Researcher: The target is a putative uroporphyrinogen-III synthase from Roseobacter, possibly just one domain of it, and the binder is a 74-residue helical minibinder.

Target sequence: MQKIPLILTRPKGSNAVFEADIAPKVRQHVDFIHSPLLEIVPIDGGYDSTGADHAIFTSANGVKYAPKGNGRRAFCVGEKTTQLARSHGWDAVFAGATVLALKDHVLINRPQGEIHHYSGVFVRGNVAEDLSVAGLRVTNIPLYEQRLLPFSAQALSVLERRAPVVVPLFSPRTAAHFAAIAPAHPQLYVVAMSTAVADSCNEMSPARLIIAREPTAKSMALCVENLVLNHSLG

Starting binder: EYDLAELLYGDYDSADLEPALRARKRQNAGAPPALRRRMNAEVRAELREYLREQGFTPEDIARAERVVDRILGD

A model of the two together, with the target as the first chain:
């Protein structure tokens, strides 16, 4: 029995987790093809030219690209980001599980001096703006961005064949990019995490487009399993 | 480990809610019920805005909120 190609477009770690969600009896019939379509890269000219007395981190990537802490206070959203900031030399505190909670924490604490929010180009939550309106000196320092990637050589090879291929798509942005760069394929089977994801790739005219019942990896995995086990391909 | 901050503010536009919500439930397991409800209301508000910004329809958001209800219990 020929293995069915399954193109995985997420970062390597997320793809590995999704592979584990596929039942073992199904995995033996699937050829997992890794082709991440997004990566995080430092931006040209992204740096902290003035320095700060304190930091705010809302993402692990902010920590990764920021200066070393050298014992300075960092206010962090989320436990993983807090731990990473500590490992990078910051006196990091868990300021909340959300940006809303972090803003409240920082306003109660009212630290003196310059605060830098080290972030990507696109920032959720208006952290620097809202805290500045409230009288703190907070500046957003963009350090990294998302870059769209081409298909891996392995994925291109699969997409150039006429045999069935299954593609789970997890986000509207990735789906739109997939649709923009994919060659026409007569047996493309798409599993979309949501209606928004399906709408982003509709122009590809897939042989089937299946929307998961819930926006979860487990619901996506069930759709893939049903396609493979029920021989709905071809 | 995938946590709520990585879901809401991370640099990938994945909407897999379940691991982050389960981690949050574990983190809050010892909190008083009133505090838990307030913290969960904050999570719901942030999640709704995140999904809207990602282009999720009102129907998609309702599906996501049912997942939240199932896992967090509020």

What is the site like?

Modeller: It is broad and largely made of loops. It includes the target's basic Arg10, Lys80 and Arg124, a patch around Val77 and Val99, and a stretch from Met193 to Ala196 near Pro172 and Pro215. All the structures and binding changes here are computed predictions, not experimental observations.

Researcher: Start with Glu6Asp/Gln54Met. The binder's Glu6, in helix 1, forms a salt bridge with the target's Lys80, while Gln54 in helix 3 grazes Pro172. Is this mutant predicted to bind worse than the starting design?

Modeller: No, better, so both mutations are kept. Asp6 preserves the salt bridge, and Met54 rests against Pro172. A flexible nonpolar side chain plausibly suits the proline ring better than an amide does, though either mutation could be responsible.

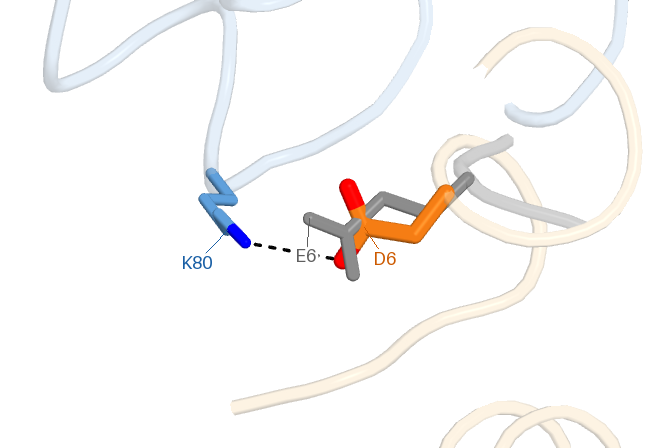
Glu6Asp beside the target's Lys80, with the old side chain gray, the new one orange and target residues blue. Throughout, dashed lines are the polar contacts of just the one model drawn; the description keeps to bonds found in a majority of the models.

Researcher: Assume Ala5Pro/Glu18Ile is added. Ala5 in helix 1 lies against the target's Val77, and Glu18 in helix 2 pairs with its Lys218. Is binding predicted to drop?

Modeller: Yes, so the pair is set aside. Pro5 touches Val77 and Gly78, and Ile18 meets Thr216, but the salt bridge is gone. That loss may matter, as may putting a rigid proline into a helix.

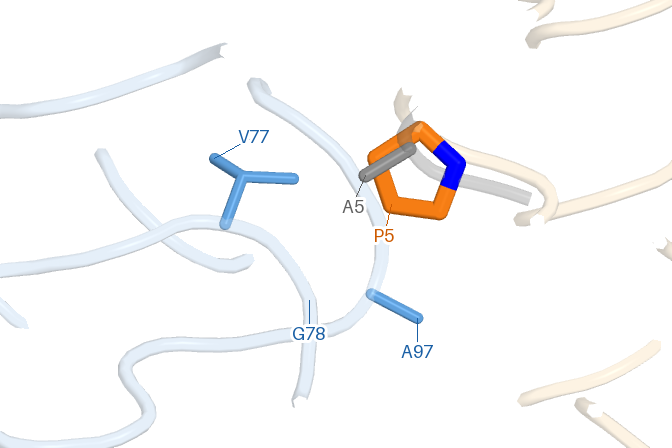
Ala5Pro with the target's Val77, Gly78 and Ala97.

Researcher: In Asp16Trp/Glu46Met, Asp16 of helix 2 starts out hydrogen-bonded to the target's Ala217 backbone. Glu46 of helix 3 touches Thr98 and pairs with Arg124. Would you label it gain, loss or neutral?

Modeller: A large predicted loss. Trp16 reaches the target's Arg10, Val17, Phe18, Phe170 and Ala217, and Met46 touches Thr98 and Leu100. Yet both acids' polar bonds vanish, as do the binder's Asp11 bonds to Ser59 and Tyr144. The added nonpolar contact apparently cannot make up for that.

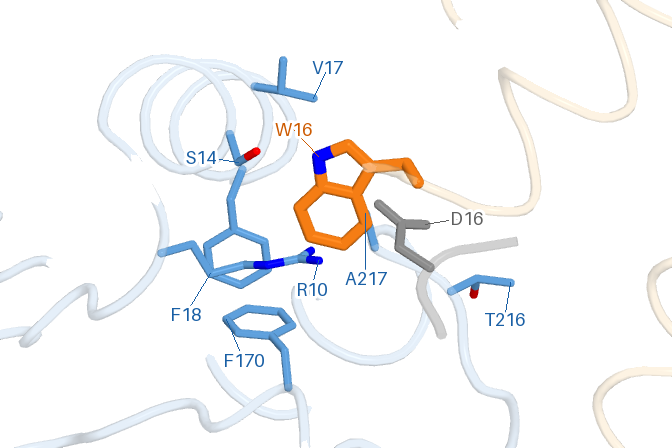
Asp16Trp among target residues including Arg10, Val17, Phe18, Phe170 and Ala217.

Researcher: Quick check on Ser14Leu/Phe56Trp. Ser14 in helix 2 hydrogen-bonds to the target's Arg10, and the loop residue Phe56 sits on Ser194 and Ala196. Gain, loss or wash?

Modeller: A predicted gain, making this the best design so far. Leu14 gives up the hydrogen bond and only brushes Met193 and Pro215. Trp56 keeps the old contacts and extends to Pro215. The larger ring may cover this surface better, but its effect cannot be separated from the leucine's.

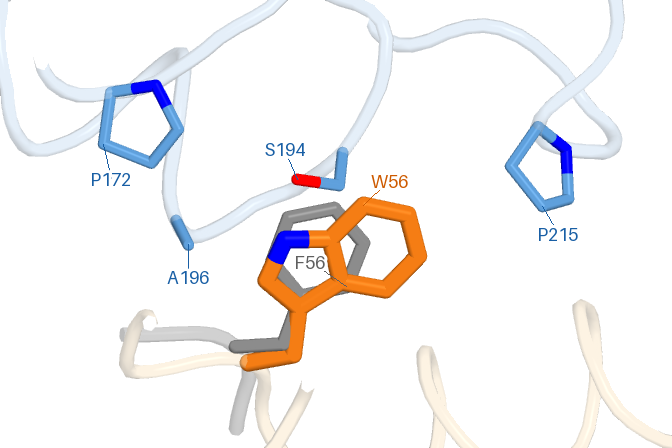
Phe56Trp with the target's Pro172, Ser194, Ala196 and Pro215.

Researcher: Leu8 in helix 1 hydrogen-bonds through its backbone to the target's Arg124. Does Leu8Met leave binding unchanged?

Modeller: Yes, it is predicted to stay about level, and leucine remains. Met8 makes the same backbone bond, which probably explains why a similar side chain makes little difference.

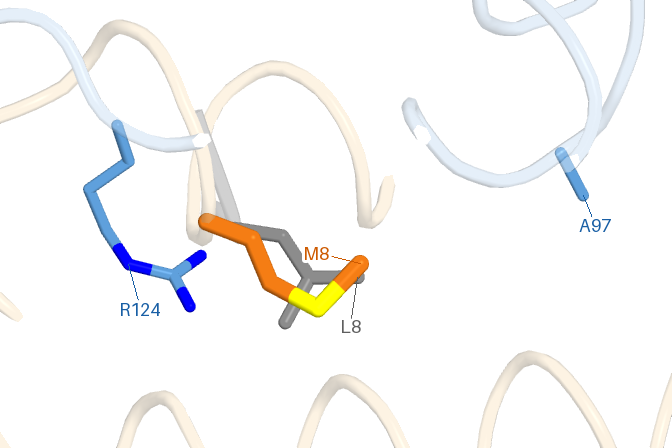
Leu8Met near the target's Ala97 and Arg124.

Researcher: Leu17 in helix 2 has only slight contact with the target's Pro215. What is the expected outcome of Leu17Ile?

Modeller: Likely comparable to the best design so far, so it is not adopted. Ile17 skims Pro215 and Thr216. Neither isomer engages much, so the position of the branch seems unimportant.

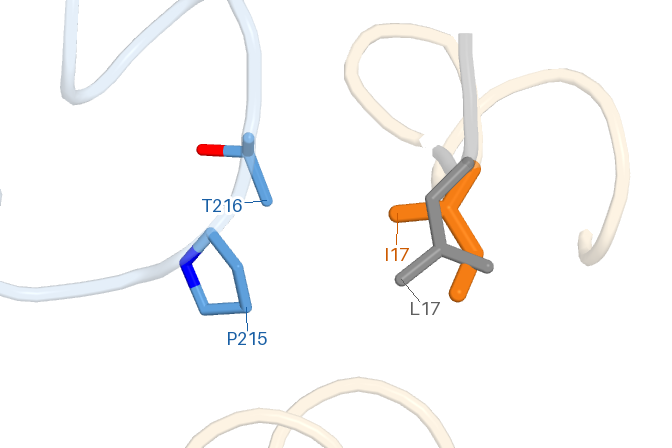
Leu17Ile beside the target's Pro215 and Thr216.

Researcher: Asp60 in helix 4 rests on the target's Ser194 and Thr195, and hydrogen-bonds to both the backbone and side chain of Thr195. Is Asp60Thr predicted to bind worse?

Modeller: Yes, far worse. Thr60 makes neither bond and only grazes Ser194, Thr195 and Pro215. A carboxylate can accept hydrogen bonds from a backbone amide and a hydroxyl at once, and threonine seemingly lacks the reach and geometry to replace it.

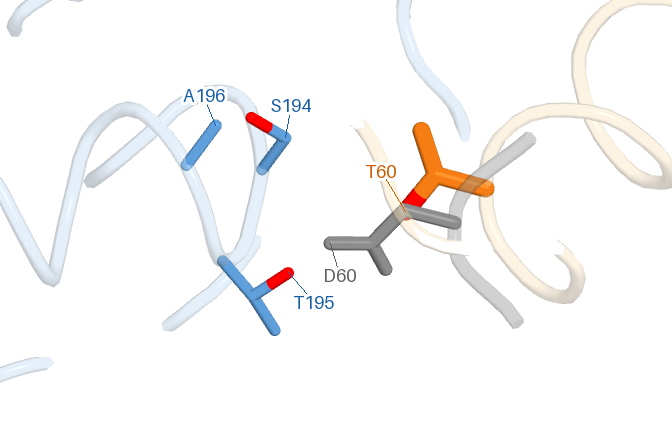
Asp60Thr with the target's Ser194, Thr195 and Ala196.

Researcher: Suppose we introduce Tyr9Ile/Ala15Trp. Tyr9 in helix 1 nestles among the target's Thr58, Val77, Thr98 and Val99, hydrogen-bonding to the Val99 backbone. Ala15 in helix 2 touches Phe170. Should binding drop?

Modeller: Yes, it is predicted to drop. Ile9 retains only Thr58. Trp15 lies against Arg10 and Pro11, with a backbone bond to Arg10. Losing the tyrosine's packing and hydrogen bond is a likely cause, although the bulky tryptophan may contribute.

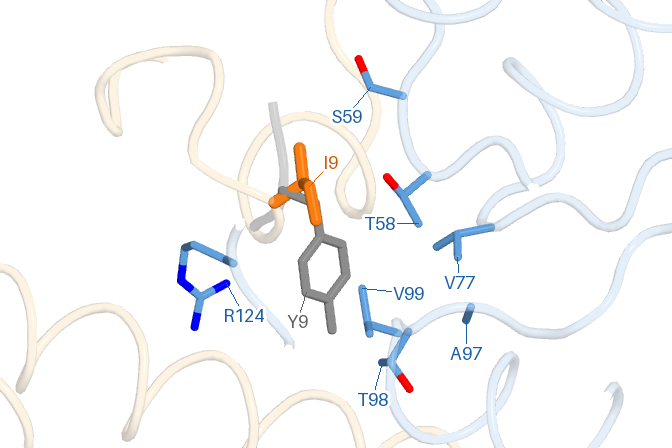
Tyr9Ile among target residues including Thr58, Val77, Thr98 and Val99.

Researcher: The binder's loop residue Tyr12 lightly touches the target's Ile40, Asn61 and Gln146. Is Tyr12Ser a gain, a loss or neutral?

Modeller: A predicted gain, and it is carried forward. Ser12 has no lasting contact with the target, but its neighbour Asp11 now makes side-chain hydrogen bonds to Asn61 and Gln146, while losing a backbone bond to the latter. Removing a large, little-used ring may let the loop settle better.

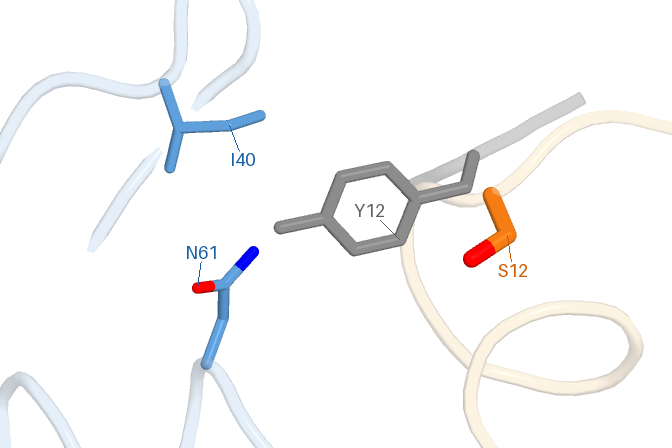
Tyr12Ser near the target's Ile40 and Asn61.

Researcher: Back in helix 2, Leu14 just brushes the target's Met193 and Pro215. Is Leu14Tyr a gain, loss or wash?

Modeller: A loss, by the prediction. Tyr14 finds no steady partner, and the binder's Asp11 loses its contact with Ile40 and its bond to Asn61. The ring may unsettle the adjoining loop while contributing nothing itself.

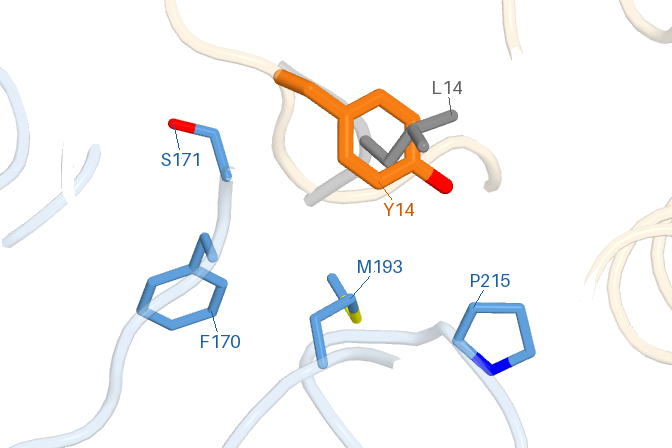
Leu14Tyr with the target's Phe170, Ser171, Met193 and Pro215.

Researcher: Consider Tyr9Phe/Asp16Ala. Tyr9 still bonds to the target's Val99 backbone and touches Thr58, Val77, Thr98 and Arg124. Asp16 now forms a salt bridge with Arg10. Is binding unchanged?

Modeller: No, it is predicted to fall sharply. Phe9 keeps Thr58, Val99 and Arg124, but without a hydroxyl it loses the hydrogen bond. Ala16 hardly reaches Arg10. Two polar links disappear together, and either or both could account for the fall.

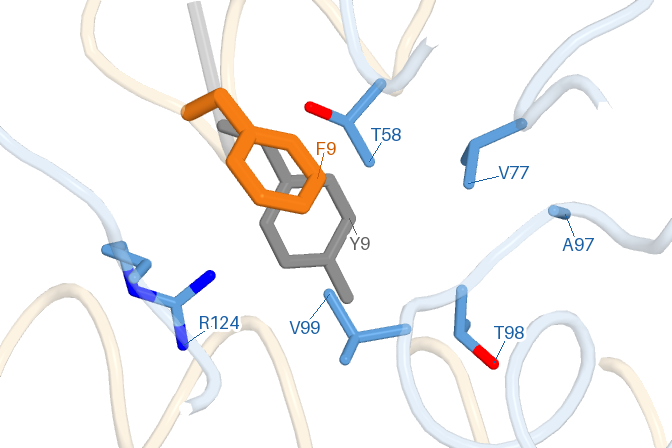
Tyr9Phe among target residues including Thr58, Val77, Val99 and Arg124.

Researcher: In helix 2, Ala15 sits against the target's Arg10 and Phe170, and Arg24 against Ala97. What do you expect from Ala15Gly/Arg24Gln?

Modeller: Likely similar binding, so the best design so far stands. Gly15 makes faint contact with Arg10, Phe170, Met193 and Ala217, and Gln24 with Ala97, suggesting the original contacts add little. The binder's Glu46 also loses its salt bridge to Arg124 without evident cost.

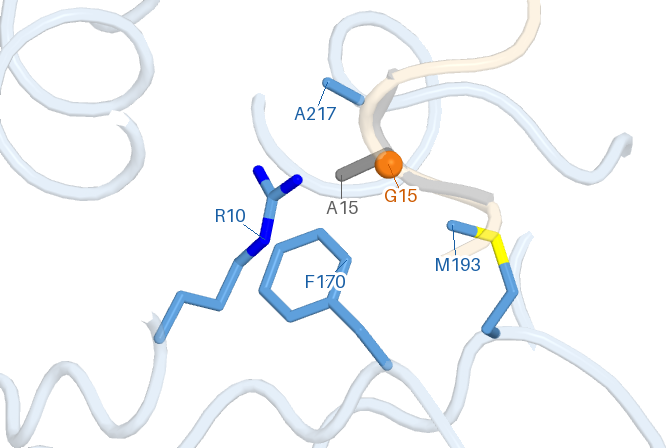
Ala15Gly with the target's Arg10, Phe170, Met193 and Ala217.

Researcher: Asp60Ser/Arg63Tyr changes two residues of helix 4. Asp60 holds the target's Thr195 through two hydrogen bonds, while Arg63 skims Arg213 and Pro215. Is this mutant worse?

Modeller: Yes, it is predicted to bind worse. Ser60 only brushes Ser194 and Thr195, and Tyr63 is as peripheral as the arginine was. Together with the threonine result, this suggests a small hydroxyl side chain cannot stand in for the carboxylate.

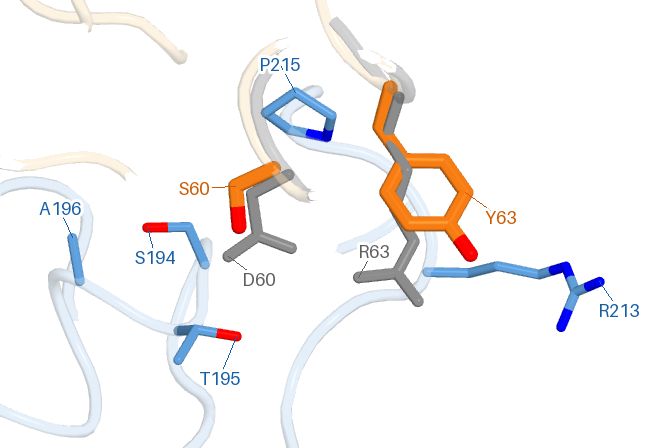
Asp60Ser/Arg63Tyr with the target's Ser194, Thr195, Ala196, Arg213 and Pro215.

Researcher: Assume Gln27Tyr/Glu42Ile. Gln27 in helix 2 leans on the target's Glu79, and Glu42 in helix 3 grazes Thr98 and Ala101. Is binding predicted to drop?

Modeller: No, it is predicted to hold steady, and neither mutation is kept. Tyr27 still leans on Glu79, and Ile42 meets Thr98 more fully. These modest changes seem to offer little net benefit.

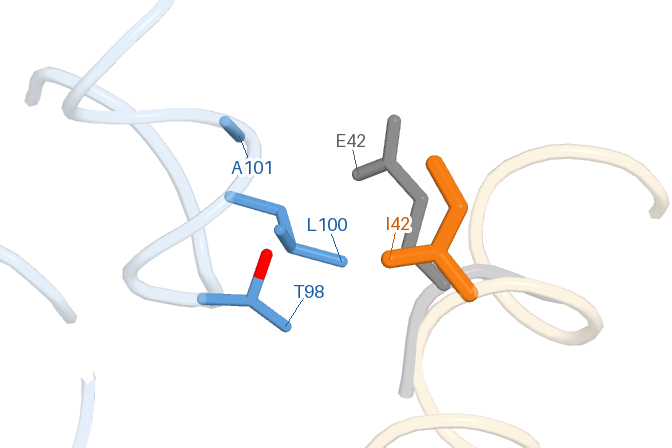
Glu42Ile near the target's Thr98, Leu100 and Ala101.

Researcher: Glu1, at the binder's N-terminus, makes a backbone hydrogen bond to the target's Lys80, and Ala15 still touches Arg10 and Phe170. How would you label Glu1Met/Ala15Pro?

Modeller: As a predicted loss. Met1 lies against Lys80 without the bond, and Pro15 scarcely touches Arg10. The binder's Asp11 also loses its bonds to Asn61 and Gln146. Proline may distort the start of helix 2 and the preceding loop, though removing an acid near Lys80 could matter too.

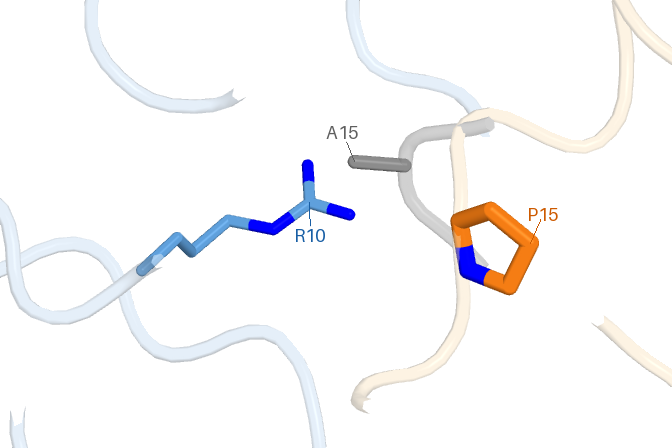
Ala15Pro beside the target's Arg10, with the old binder laid onto the new pose.

Researcher: Take Gln27Met/Glu46Tyr. Gln27 touches the target's Glu79, while Glu46 touches Thr98 and pairs with Arg124. Gain, loss or wash?

Modeller: A predicted loss. Met27 stays on Glu79, and Tyr46 covers Thr98 and Val99 but forms no salt bridge. Since that bridge lapsed harmlessly in the Ala15Gly/Arg24Gln mutant, its absence may not be the whole explanation. The new bulk may also matter.

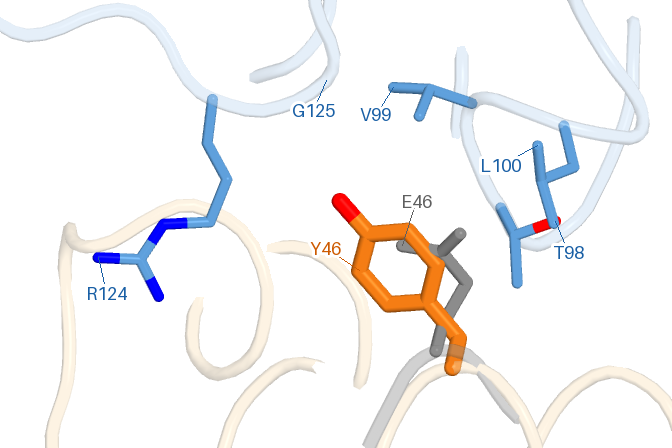
Glu46Tyr among target residues including Thr98, Val99 and Arg124.

Researcher: Which design comes out best overall?

Modeller: The one carrying Glu6Asp/Tyr12Ser/Ser14Leu/Gln54Met/Phe56Trp. It is predicted to bind far better than the starting design, and its modelled interface is confident.

Final binder: EYDLADLLYGDSDLADLEPALRARKRQNAGAPPALRRRMNAEVRAELREYLREMGWTPEDIARAERVVDRILGD

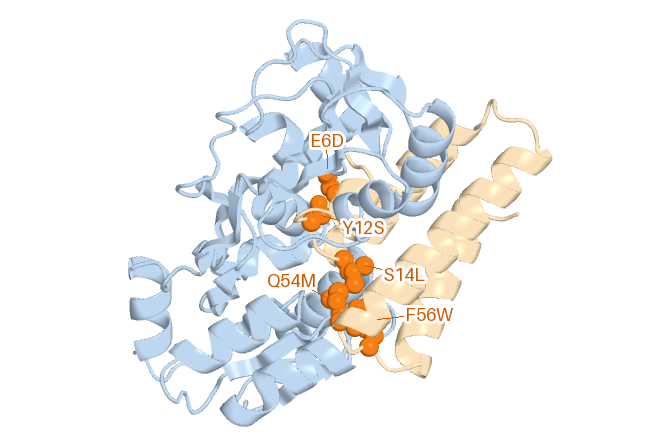
The final complex, with the target pale blue, the binder pale orange and side chains that differ from the start as orange spheres.

Researcher: What does this target want from a binder?

Modeller: The predictions favor well-placed acids. The clearest case is the binder's Asp60, bonded twice to the target's Thr195. The binder's Asp11 bonds to Asn61 and Gln146, Asp6 faces Lys80, Asp13 and Asp16 face Arg10, and Glu46 and Glu53 face Arg124. They also favor tyrosine at position 9, for its ring and its bond to the target's Val99 backbone, although positions 9, 16 and 46 were only changed alongside others.

Nonpolar side chains appear welcome around the target's Pro172, Ala196 and Pro215, where the binder's Met54 and Trp56 sit, each introduced as half of a pair. Small serine is favored over tyrosine at position 12, and leucine over tyrosine at 14. Positions 8 and 17 tolerate conservative swaps. The predictions argue against shortening Asp60 to a hydroxyl side chain, trading paired acids for hydrophobic residues and, more tentatively, putting proline at position 5 or 15.